Target, a DUF1488 domain-containing protein from the Rhizobium/Agrobacterium group: MTVSFPNAARSYDETKQRIRFLGHDGMFEVKFFLNIEALGLDRPVRDLSEADYLKAFDAMRAKILKVAERLYKSRGGNAVNLESSDF

Starting binder, a nanobody numbered sequentially along its chain: QVQLVESGGGLVQPRGSLRLSCAASGFITNIPLMSWYRQAPGKEREMVSTIWLLDGDTNYSDSVKGRFTISRDNAKNTVYLHMNSLKPEDTAVYYCNAARLASSPWGQGTQVTVSS

Modelled complex:
Amino acid sequence: MTVSFPNAARSYDETKQRIRFLGHDGMFEVKFFLNIEALGLDRPVRDLSEADYLKAFDAMRAKILKVAERLYKSRGGNAVNLESSDF
Amino acid sequence: QVQLVESGGGLVQPRGSLRLSCAASGFITNIPLMSWYRQAPGKEREMVSTIWLLDGDTNYSDSVKGRFTISRDNAKNTVYLHMNSLKPEDTAVYYCNAARLASSPWGQGTQVTVSS
């Protein structure tokens, strides 16, 4: 049982303060949600934009995807939440 | 675990220059952004400058634009703050911060004092 990430798309949900991205276990789609607190950007004086959050996600994508895969293996399901404590 | 060590602070005359260094060690491969902050006595810590480590994109607070330059040396895992045209109001403890998954470590700070 493995998840892969062939689609690099991701989106920012401002209301829920998280980033959504997708993985696939064979033909099954798996949804992943990363709380933005996990990105470690929470203290700049200036307001952070959607672009800043997505840029940080992209810069740390490899590590985020490794953790996402690990959590999917342990939890299963079609939706997996990643929080700061998971890193 | 990332450790940040600031250096380069000191006493300098007005209109003088200093270069601060922030050396990162430990698991540093996933740090997208590093920042300089400063805190003067009795004031809140404020952002001075940020730099995105992969593309080199930078930002500055209005109070330091044109006088300070942030730069990086990715080979040494070090970020610099080149401070020129220093003023007494730049007197503060300067802190380095790294954005990092789950945590945003801070250095211990380096004192900059601009005499009048």
């Amino acid at each position: 049982m493995t998840v892969s990430f062939p689609n690099a798309a991701r989106s920012y949900d401002e209301t829920k303060q998280r980033i959504r991205f997708l993985g696939h276990d064979g033909m099954f789609e798996v949804k992943f949600f990363l709380n933005i607190e996990a990105l470690g950007l929470d203290r700049p004086v200036r307001d952070l934009s959607e672009a800043d959050y997505l840029k940080a996600f992209d810069a740390m994508r490899a590590k985020i995807l490794k953790v996402a895969e690990r959590l999917y293996k342990s939890r299963g399901g079609n939706a997996v939440n990643l929080e700061s404590s998971d890193f | 675990q990332v450790q940040l060590v600031e250096s380069g602070g000191g006493l300098v005359q007005p209109r003088g220059s200093l270069r601060l260094s922030c050396a990162a060690s430990g698991f540093i491969t996933n740090i997208p952004l590093m920042s300089w902050y400063r805190q003067a006595p009795g004031k809140e810590r404020e952002m001075v400058s940020t730099i995105w480590l992969l593309d080199g994109d930078t930002n500055y607070s209005d109070s330091v634009k044109g006088r300070f330059t942030i730069s990086r040396d990715n080979a040494k895992n070090t970020v610099y703050l080149h401070m020129n045209s220093l003023k007494p109001e730049d007197t503060a403890v300067y802190y380095c911060n790294a954005a990092r998954l789950a945590s945003s470590p801070w250095g211990q700070g380096t004192q900059v004092t601009v005499s009048s």

Every structure and every effect on binding described here is computed rather than measured.

## Variant 1: positions 55 and 101

Two binder swaps come together: aspartate 55 to histidine in CDR2 and leucine 101 to tyrosine in CDR3. Asp55 forms a salt bridge with the target's Lys55, while Leu101 rests against its Leu39, Met60, Lys63, Ile64 and Phe87.

The variant underperforms the starting design in silico, so that design remains the incumbent, the best so far. No reliable pose emerges. Either the lost negative charge or a bulky ring in a largely hydrophobic patch could be responsible.

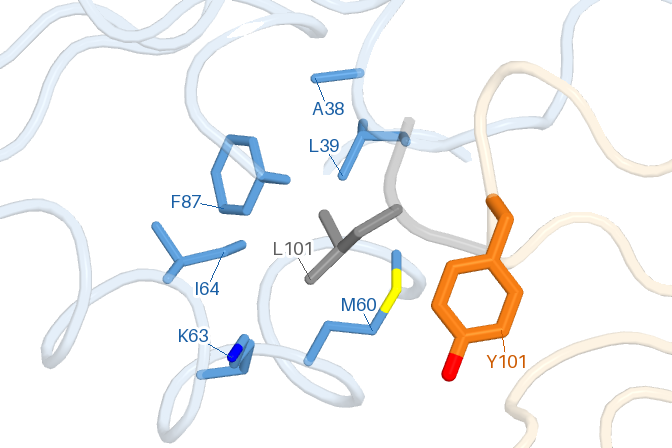
Leucine 101 to tyrosine, overlaid on the earlier pose near target Met60, Ile64 and Phe87, with the old side chain gray, the new one orange and target residues blue. These views use one predicted model apiece and draw its polar contacts as dashes; the text follows the consensus of the predictions, so the two can differ.

## Variant 2: position 99

The swap is alanine 99 to arginine, in CDR3. The alanine only grazes the target's Leu39, Gly40 and Leu41.

Predicted affinity is lower than the incumbent's, and the binder's placement becomes uncertain. A long, charged side chain probably cannot fit so close to this stretch of the target.

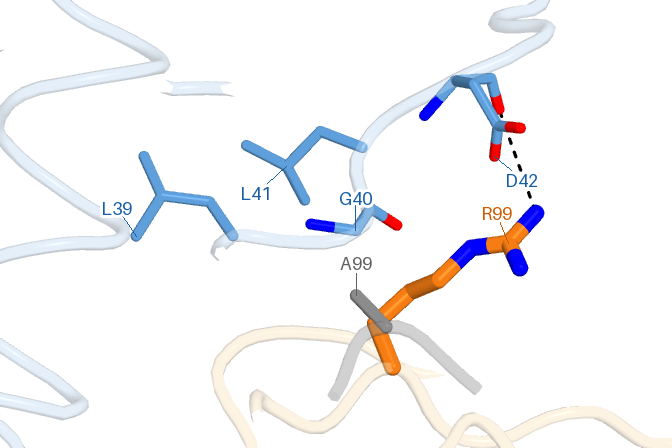
Alanine 99 to arginine, beside target Leu39, Gly40, Leu41 and Asp42.

## Variant 3: position 52

In CDR2, the binder changes tryptophan 52 to aspartate. The indole ring lies against the target's helical residues Asp52, Lys55 and Ala56.

This variant underperforms in silico and yields no dependable pose. Aspartate gives up a broad packing surface, and it may also be repelled by the target's Asp52.

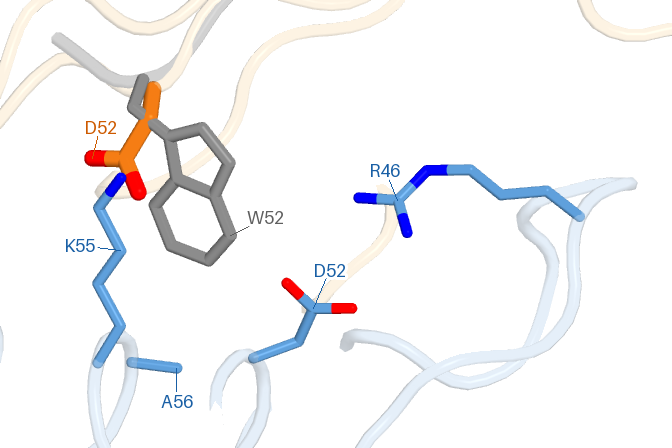
Tryptophan 52 to aspartate, overlaid on the earlier pose with target Arg46, Asp52, Lys55 and Ala56.

## Variant 4: position 52

The same binder position now goes from tryptophan 52 to histidine, replacing the ring that covers the target's Asp52, Lys55 and Ala56.

Predicted affinity falls below the incumbent's, again without a trustworthy pose. Histidine is aromatic but smaller and more polar, which suggests that the site needs tryptophan's size or hydrophobicity.

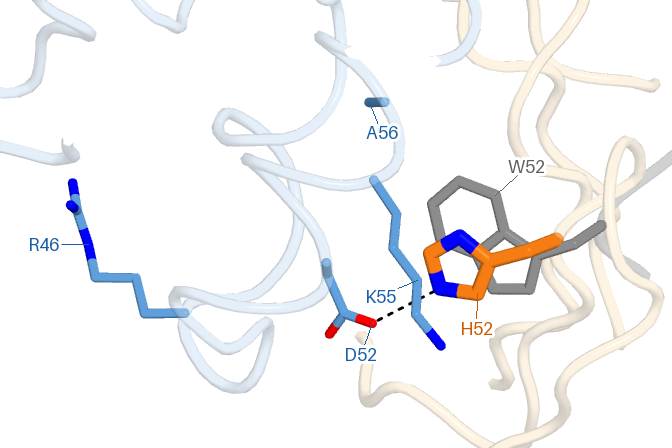
Tryptophan 52 to histidine, near target Arg46, Asp52, Lys55 and Ala56.

## Variant 5: positions 52 and 103

This variant pairs tryptophan 52 to asparagine with serine 103 to histidine. Trp52 packs against the target's Asp52, Lys55 and Ala56, whereas Ser103, in CDR3, has no lasting contact.

The pair underperforms in silico, and the incumbent stays. The complex cannot be modelled with confidence. Losing the indole is a plausible cause, although the histidine's share is unknown.

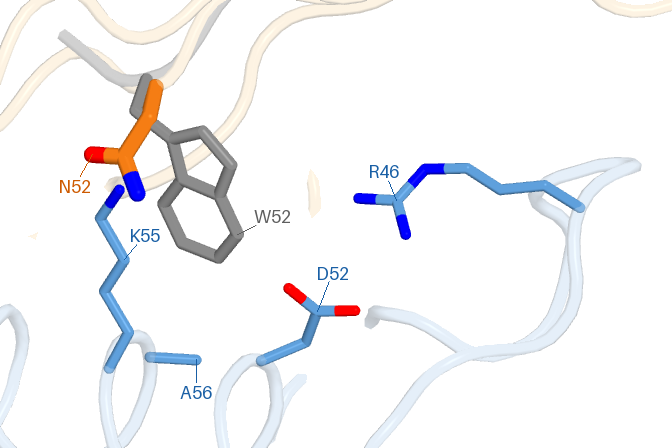
Tryptophan 52 to asparagine, overlaid on the earlier pose with target Arg46, Asp52, Lys55 and Ala56.

## Variant 6: position 53

Next comes leucine 53 to isoleucine, at a CDR2 position that makes no steady contact with the target.

Predicted affinity is higher, and the variant becomes the incumbent. The pose shifts, yet Ile53 makes no steady contact either, so the contacts do not explain the gain. A side chain that branches nearer the backbone may alter how the loop sits.

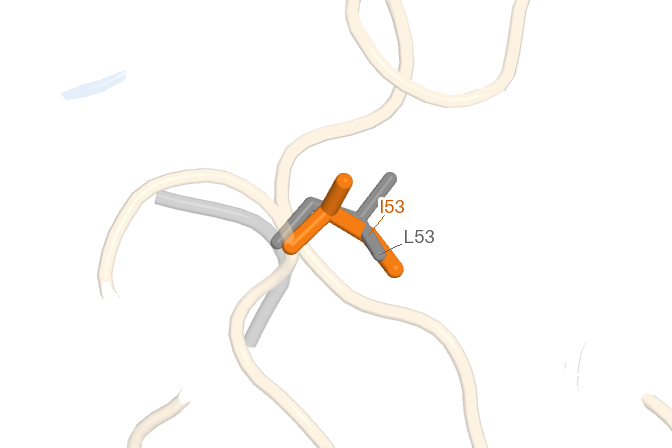
Leucine 53 to isoleucine, with no target residue near enough to draw.

## Variant 7: position 102

The CDR3 swap here is alanine 102 to glycine. Ala102 makes a backbone-to-backbone hydrogen bond with the target's Ala38 and packs against its Ser84.

The variant outperforms the incumbent in silico and replaces it, carrying both Ile53 and Gly102 forward. Glycine keeps the hydrogen bond but gives up the packing on Ser84, and the binder's Leu33 now meets the target's Leu41. Removing the methyl group may let the loop settle more comfortably.

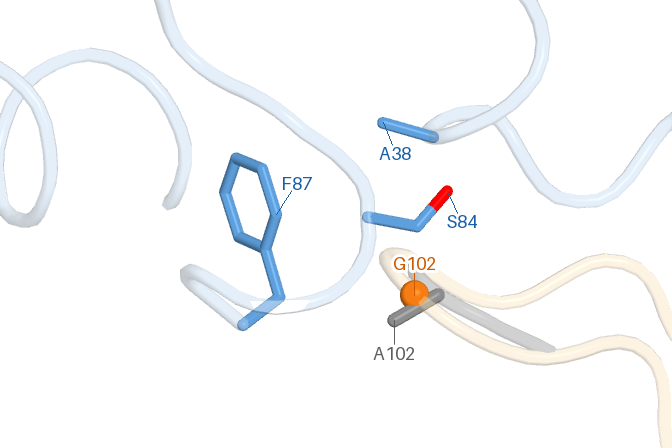
Alanine 102 to glycine, with target Ala38, Ser84 and Phe87.

## Variant 8: position 101

The binder's side chain is shortened by changing leucine 101 to valine. Leucine reaches the target's Leu39, Met60, Lys63, Ile64 and Phe87.

Against the new incumbent, predicted affinity is lower. Valine loses Leu39 but keeps the other partners. The pose shifts, bringing the binder's Pro32 onto the target's Ala56 and Ala59 while breaking the salt bridge from binder Asp57 to target Lys55. Valine seems too short to fill the patch without moving the binder.

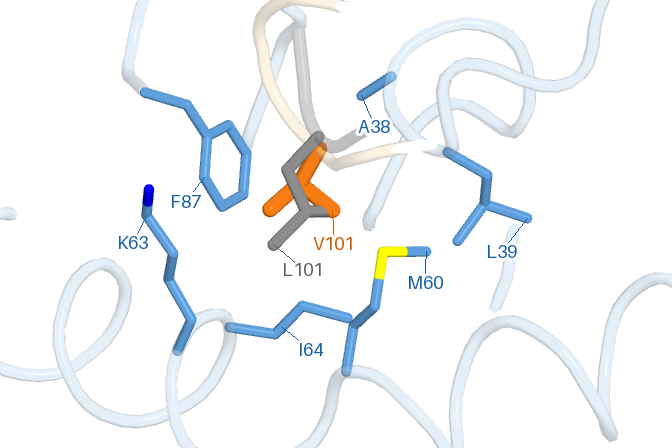
Leucine 101 to valine, among target Ala38, Leu39, Met60, Lys63, Ile64 and Phe87.

## Variant 9: positions 33 and 57

Leucine 33 to valine in CDR1 accompanies aspartate 57 to glutamine in CDR2. Leu33 packs against the target's Leu41, and Asp57 forms a salt bridge with its Lys55.

Together they underperform in silico. Val33 hardly reaches Leu41, and Gln57 offers Lys55 a neutral hydrogen bond in place of a charge pair. Either change could outweigh the packing gained elsewhere, such as binder Trp52 on target Leu41.

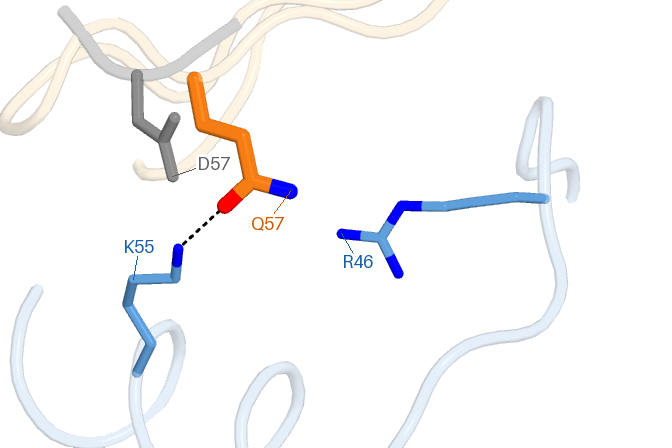
Aspartate 57 to glutamine, near target Arg46 and Lys55.

## Variant 10: position 97

This CDR3 swap is asparagine 97 to aspartate. The asparagine hydrogen-bonds to the target's Arg43 and packs against it.

Predicted affinity drops. Although a carboxylate might seem a natural partner for arginine, Asp97 holds no steady contact. The pose shifts, and the binder loses both the Asp57 salt bridge and Ser104's hydrogen bond to the target's Gly40. The neutral amide apparently suits this position better.

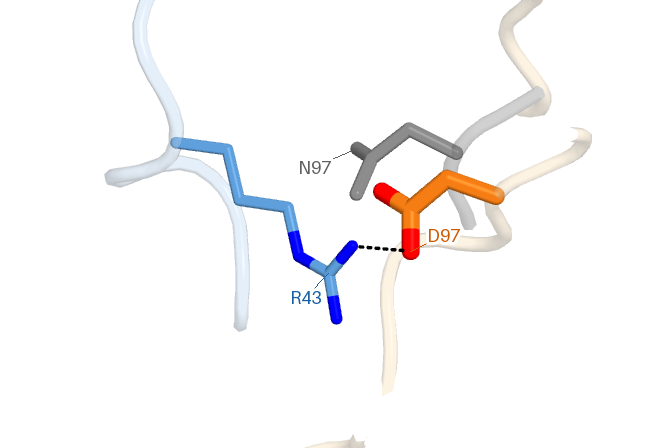
Asparagine 97 to aspartate, beside target Arg43.

## Variant 11: position 52

Tryptophan 52 to asparagine returns, this time alone and on the current incumbent. The binder's tryptophan still covers the target's Asp52, Lys55 and Ala56.

The variant underperforms by a wide margin in silico, with no credible pose. Aspartate, histidine and asparagine are all smaller and more polar than tryptophan, so the shared problem is probably the loss of its broad hydrophobic face.

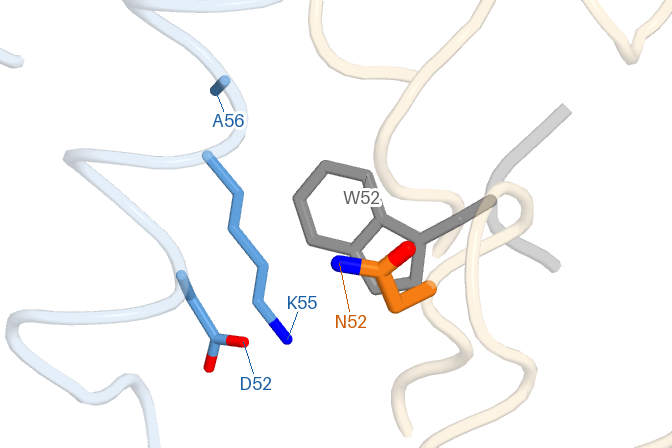
Tryptophan 52 to asparagine, with target Asp52, Lys55 and Ala56.

## Variant 12: position 100

In CDR3, the binder changes arginine 100 to tryptophan. The arginine holds its positive charge close to that of the target's Lys63.

Predicted affinity is lower than the incumbent's. Trp100 only brushes the target's Ala38, Leu39, Gly40 and Lys63, while the binder's Asn59 gains a hydrogen bond to target Arg46. Removing the like charge is not enough here, perhaps because the large ring finds nowhere to pack.

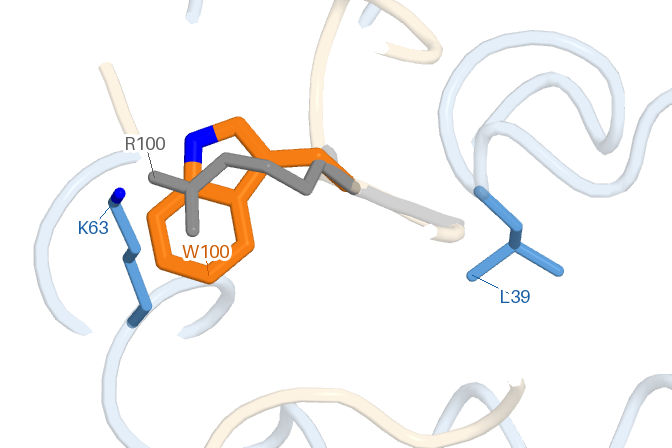
Arginine 100 to tryptophan, near target Leu39 and Lys63.

## Variant 13: position 101

The swap of leucine 101 to aspartate replaces the binder side chain that sits among the target's Leu39, Met60, Lys63, Ile64 and Phe87.

Predicted affinity is far lower, and no convincing pose is found. Burying a carboxylate among hydrophobic groups means stripping away its water, a cost that the nearby Lys63 presumably cannot repay.

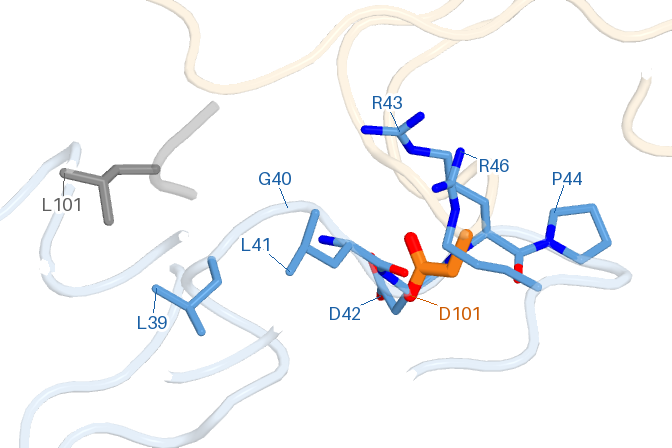
Leucine 101 to aspartate, overlaid on the earlier pose, with target residues Leu39 through Pro44 and Arg46.

## Variant 14: position 104

Here the binder changes serine 104 to arginine. This CDR3 serine packs against the target's Gly40 and hydrogen-bonds to its backbone.

The variant underperforms in silico. Arg104 finds no steady partner, and the pose shifts. Binder Asn97 gains a hydrogen bond to target Asp42, but Asp57's salt bridge to target Lys55 breaks. A short hydroxyl side chain probably fits against the backbone in a way that arginine cannot.

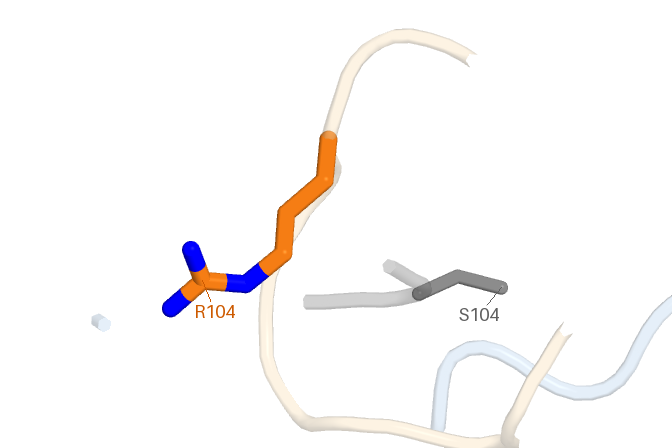
Serine 104 to arginine, with the old binder overlaid on the new pose and no target residue near enough to draw.

## Variant 15: position 101

With leucine 101 to serine, the binder again exchanges the residue that contacts the target's Leu39, Met60, Lys63, Ile64 and Phe87.

The incumbent far outperforms this variant in silico, and the variant has no reliable pose. Serine is uncharged, so aspartate's charge need not be the whole explanation at this position. The patch appears to need enough hydrophobic volume to fill it.

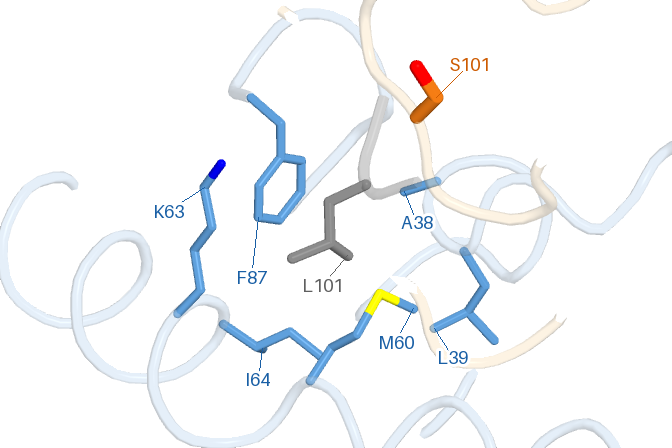
Leucine 101 to serine, overlaid on the earlier pose near target Leu39, Met60, Lys63, Ile64 and Phe87.

## Variant 16: positions 55 and 103

Aspartate 55 to phenylalanine is combined with serine 103 to alanine. The binder's Asp55 pairs with the target's Lys55, and its Ser103 lightly touches the target's Gly40.

Predicted affinity falls sharply. Phe55 packs against the lysine but offers no opposite charge, and Ala103 has no steady contact. The lost salt bridge is the likelier cause, though neither swap is tested alone.

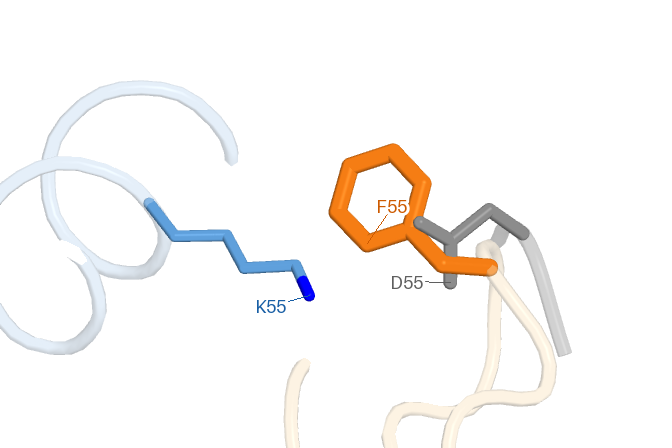
Aspartate 55 to phenylalanine, beside target Lys55.

## Variant 17: position 103

The single swap serine 103 to aspartate alters a binder residue that just skims the target's Gly40.

It underperforms in silico. Asp103 touches Gly40 just as faintly, and the binder's framework residue Tyr37 stops packing against the target's Arg43. The local contacts offer no clear explanation.

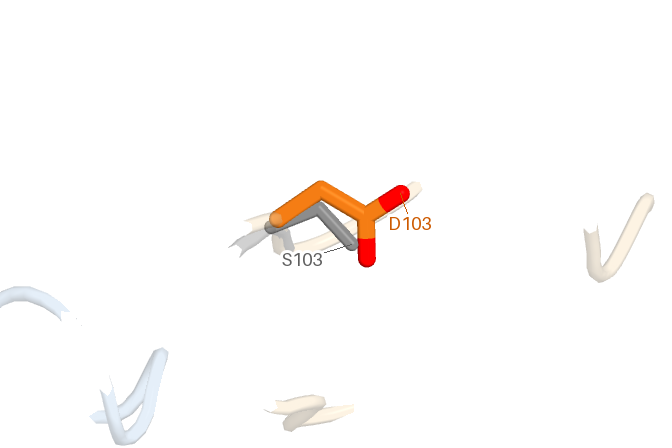
Serine 103 to aspartate, with no target residue near enough to draw.

## Variant 18: positions 32 and 100

Proline 32 to isoleucine in CDR1 comes with arginine 100 to alanine in CDR3. Pro32 packs against the target's Met60, and Arg100 lies near its like-charged Lys63.

Predicted affinity is much higher, and this variant becomes the incumbent. Ile32 spans the target's Leu39, Ala56 and Met60, while Ala100 lightly touches its Ala38, Leu39 and Gly40. Binder Thr29 gains a hydrogen bond to Lys63 and binder Ala99 packs on Gly40, although Tyr37 leaves target Arg43. Wider hydrophobic contact and relief of repulsion without added bulk may both help, but their contributions cannot be separated.

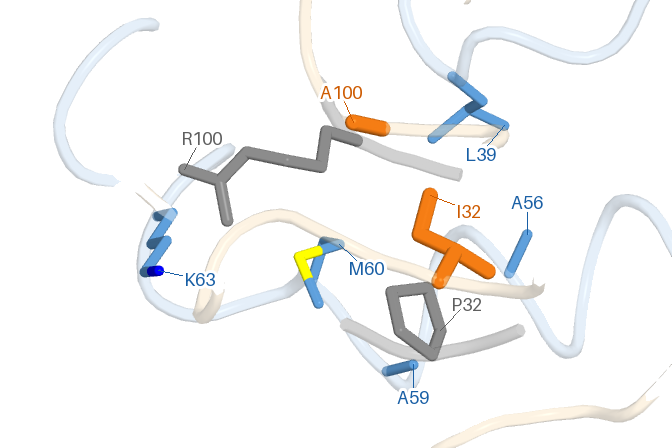
Proline 32 to isoleucine and arginine 100 to alanine, with target Leu39, Ala56, Ala59, Met60 and Lys63.

## Variant 19: position 104

The binder changes serine 104 to tyrosine. As before, the serine lies against the target's Gly40 and hydrogen-bonds to its backbone.

The variant underperforms the incumbent in silico. Tyr104 packs against the target's Gly40 and Arg43 but loses the hydrogen bond, and binder Ala99 comes away from target Leu41. As with arginine, a larger side chain seems a poor trade for a well-placed hydroxyl.

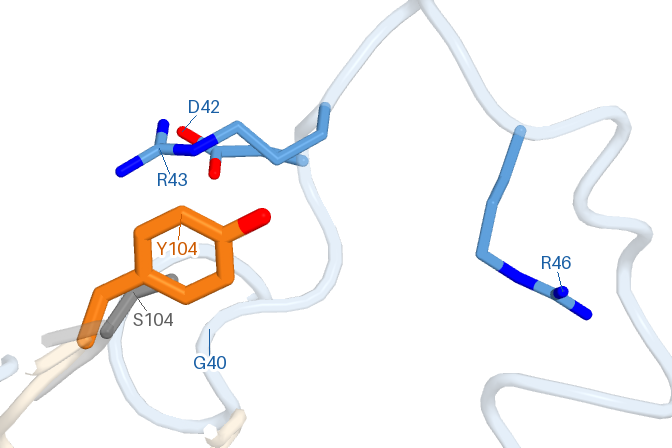
Serine 104 to tyrosine, near target Gly40, Asp42, Arg43 and Arg46.

## What the target wants from a binder

The best design overall is variant 18: QVQLVESGGGLVQPRGSLRLSCAASGFITNIILMSWYRQAPGKEREMVSTIWILDGDTNYSDSVKGRFTISRDNAKNTVYLHMNSLKPEDTAVYYCNAAALGSSPWGQGTQVTVSS

It carries Ile32, Ile53, Ala100 and Gly102. Its predicted affinity is far higher than the starting design's, and its interface is modelled with confidence.

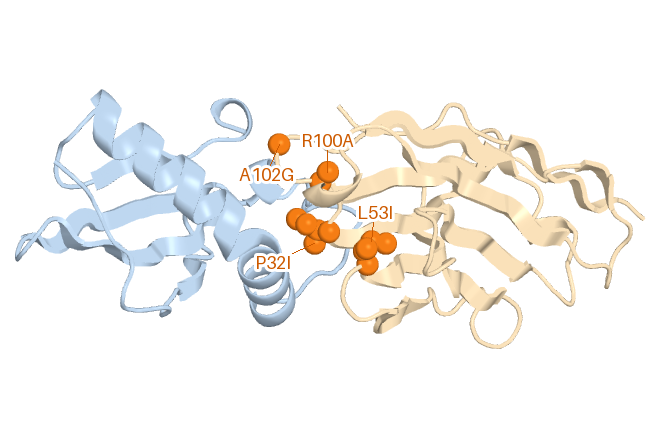
The final complex, with the target pale blue, the binder pale orange and side chains that differ from the start as orange spheres.

The predictions favor well-fitted hydrophobic side chains against the target's helical surface. Binder position 52 needs a large ring over the target's Asp52, Lys55 and Ala56. Position 101 prefers leucine, which ends up against the target's Met60, Lys63 and Phe87. Binder Ile32 and Leu33 extend this packing to target Leu39 and Leu41.

Around that core, the models favor acidic residues at binder positions 55 and 57, facing the target's Lys55, although both were only changed alongside other swaps. Neutral polar groups serve elsewhere: binder Thr29 and Asn30 hydrogen-bond to target Lys63, and binder Asn97 to target Arg46.

Along the target's Ala38 to Leu41, the predictions favor a compact CDR3: alanine at 99 and 100, glycine at 102 for backbone bonds to target Ala38 and Ser84, and serine at 104 for the backbone of target Gly40. They disfavor bulky replacements at binder positions 99, 100 and 104, aspartate at 97 or 103, and smaller or more polar residues at 52 and 101.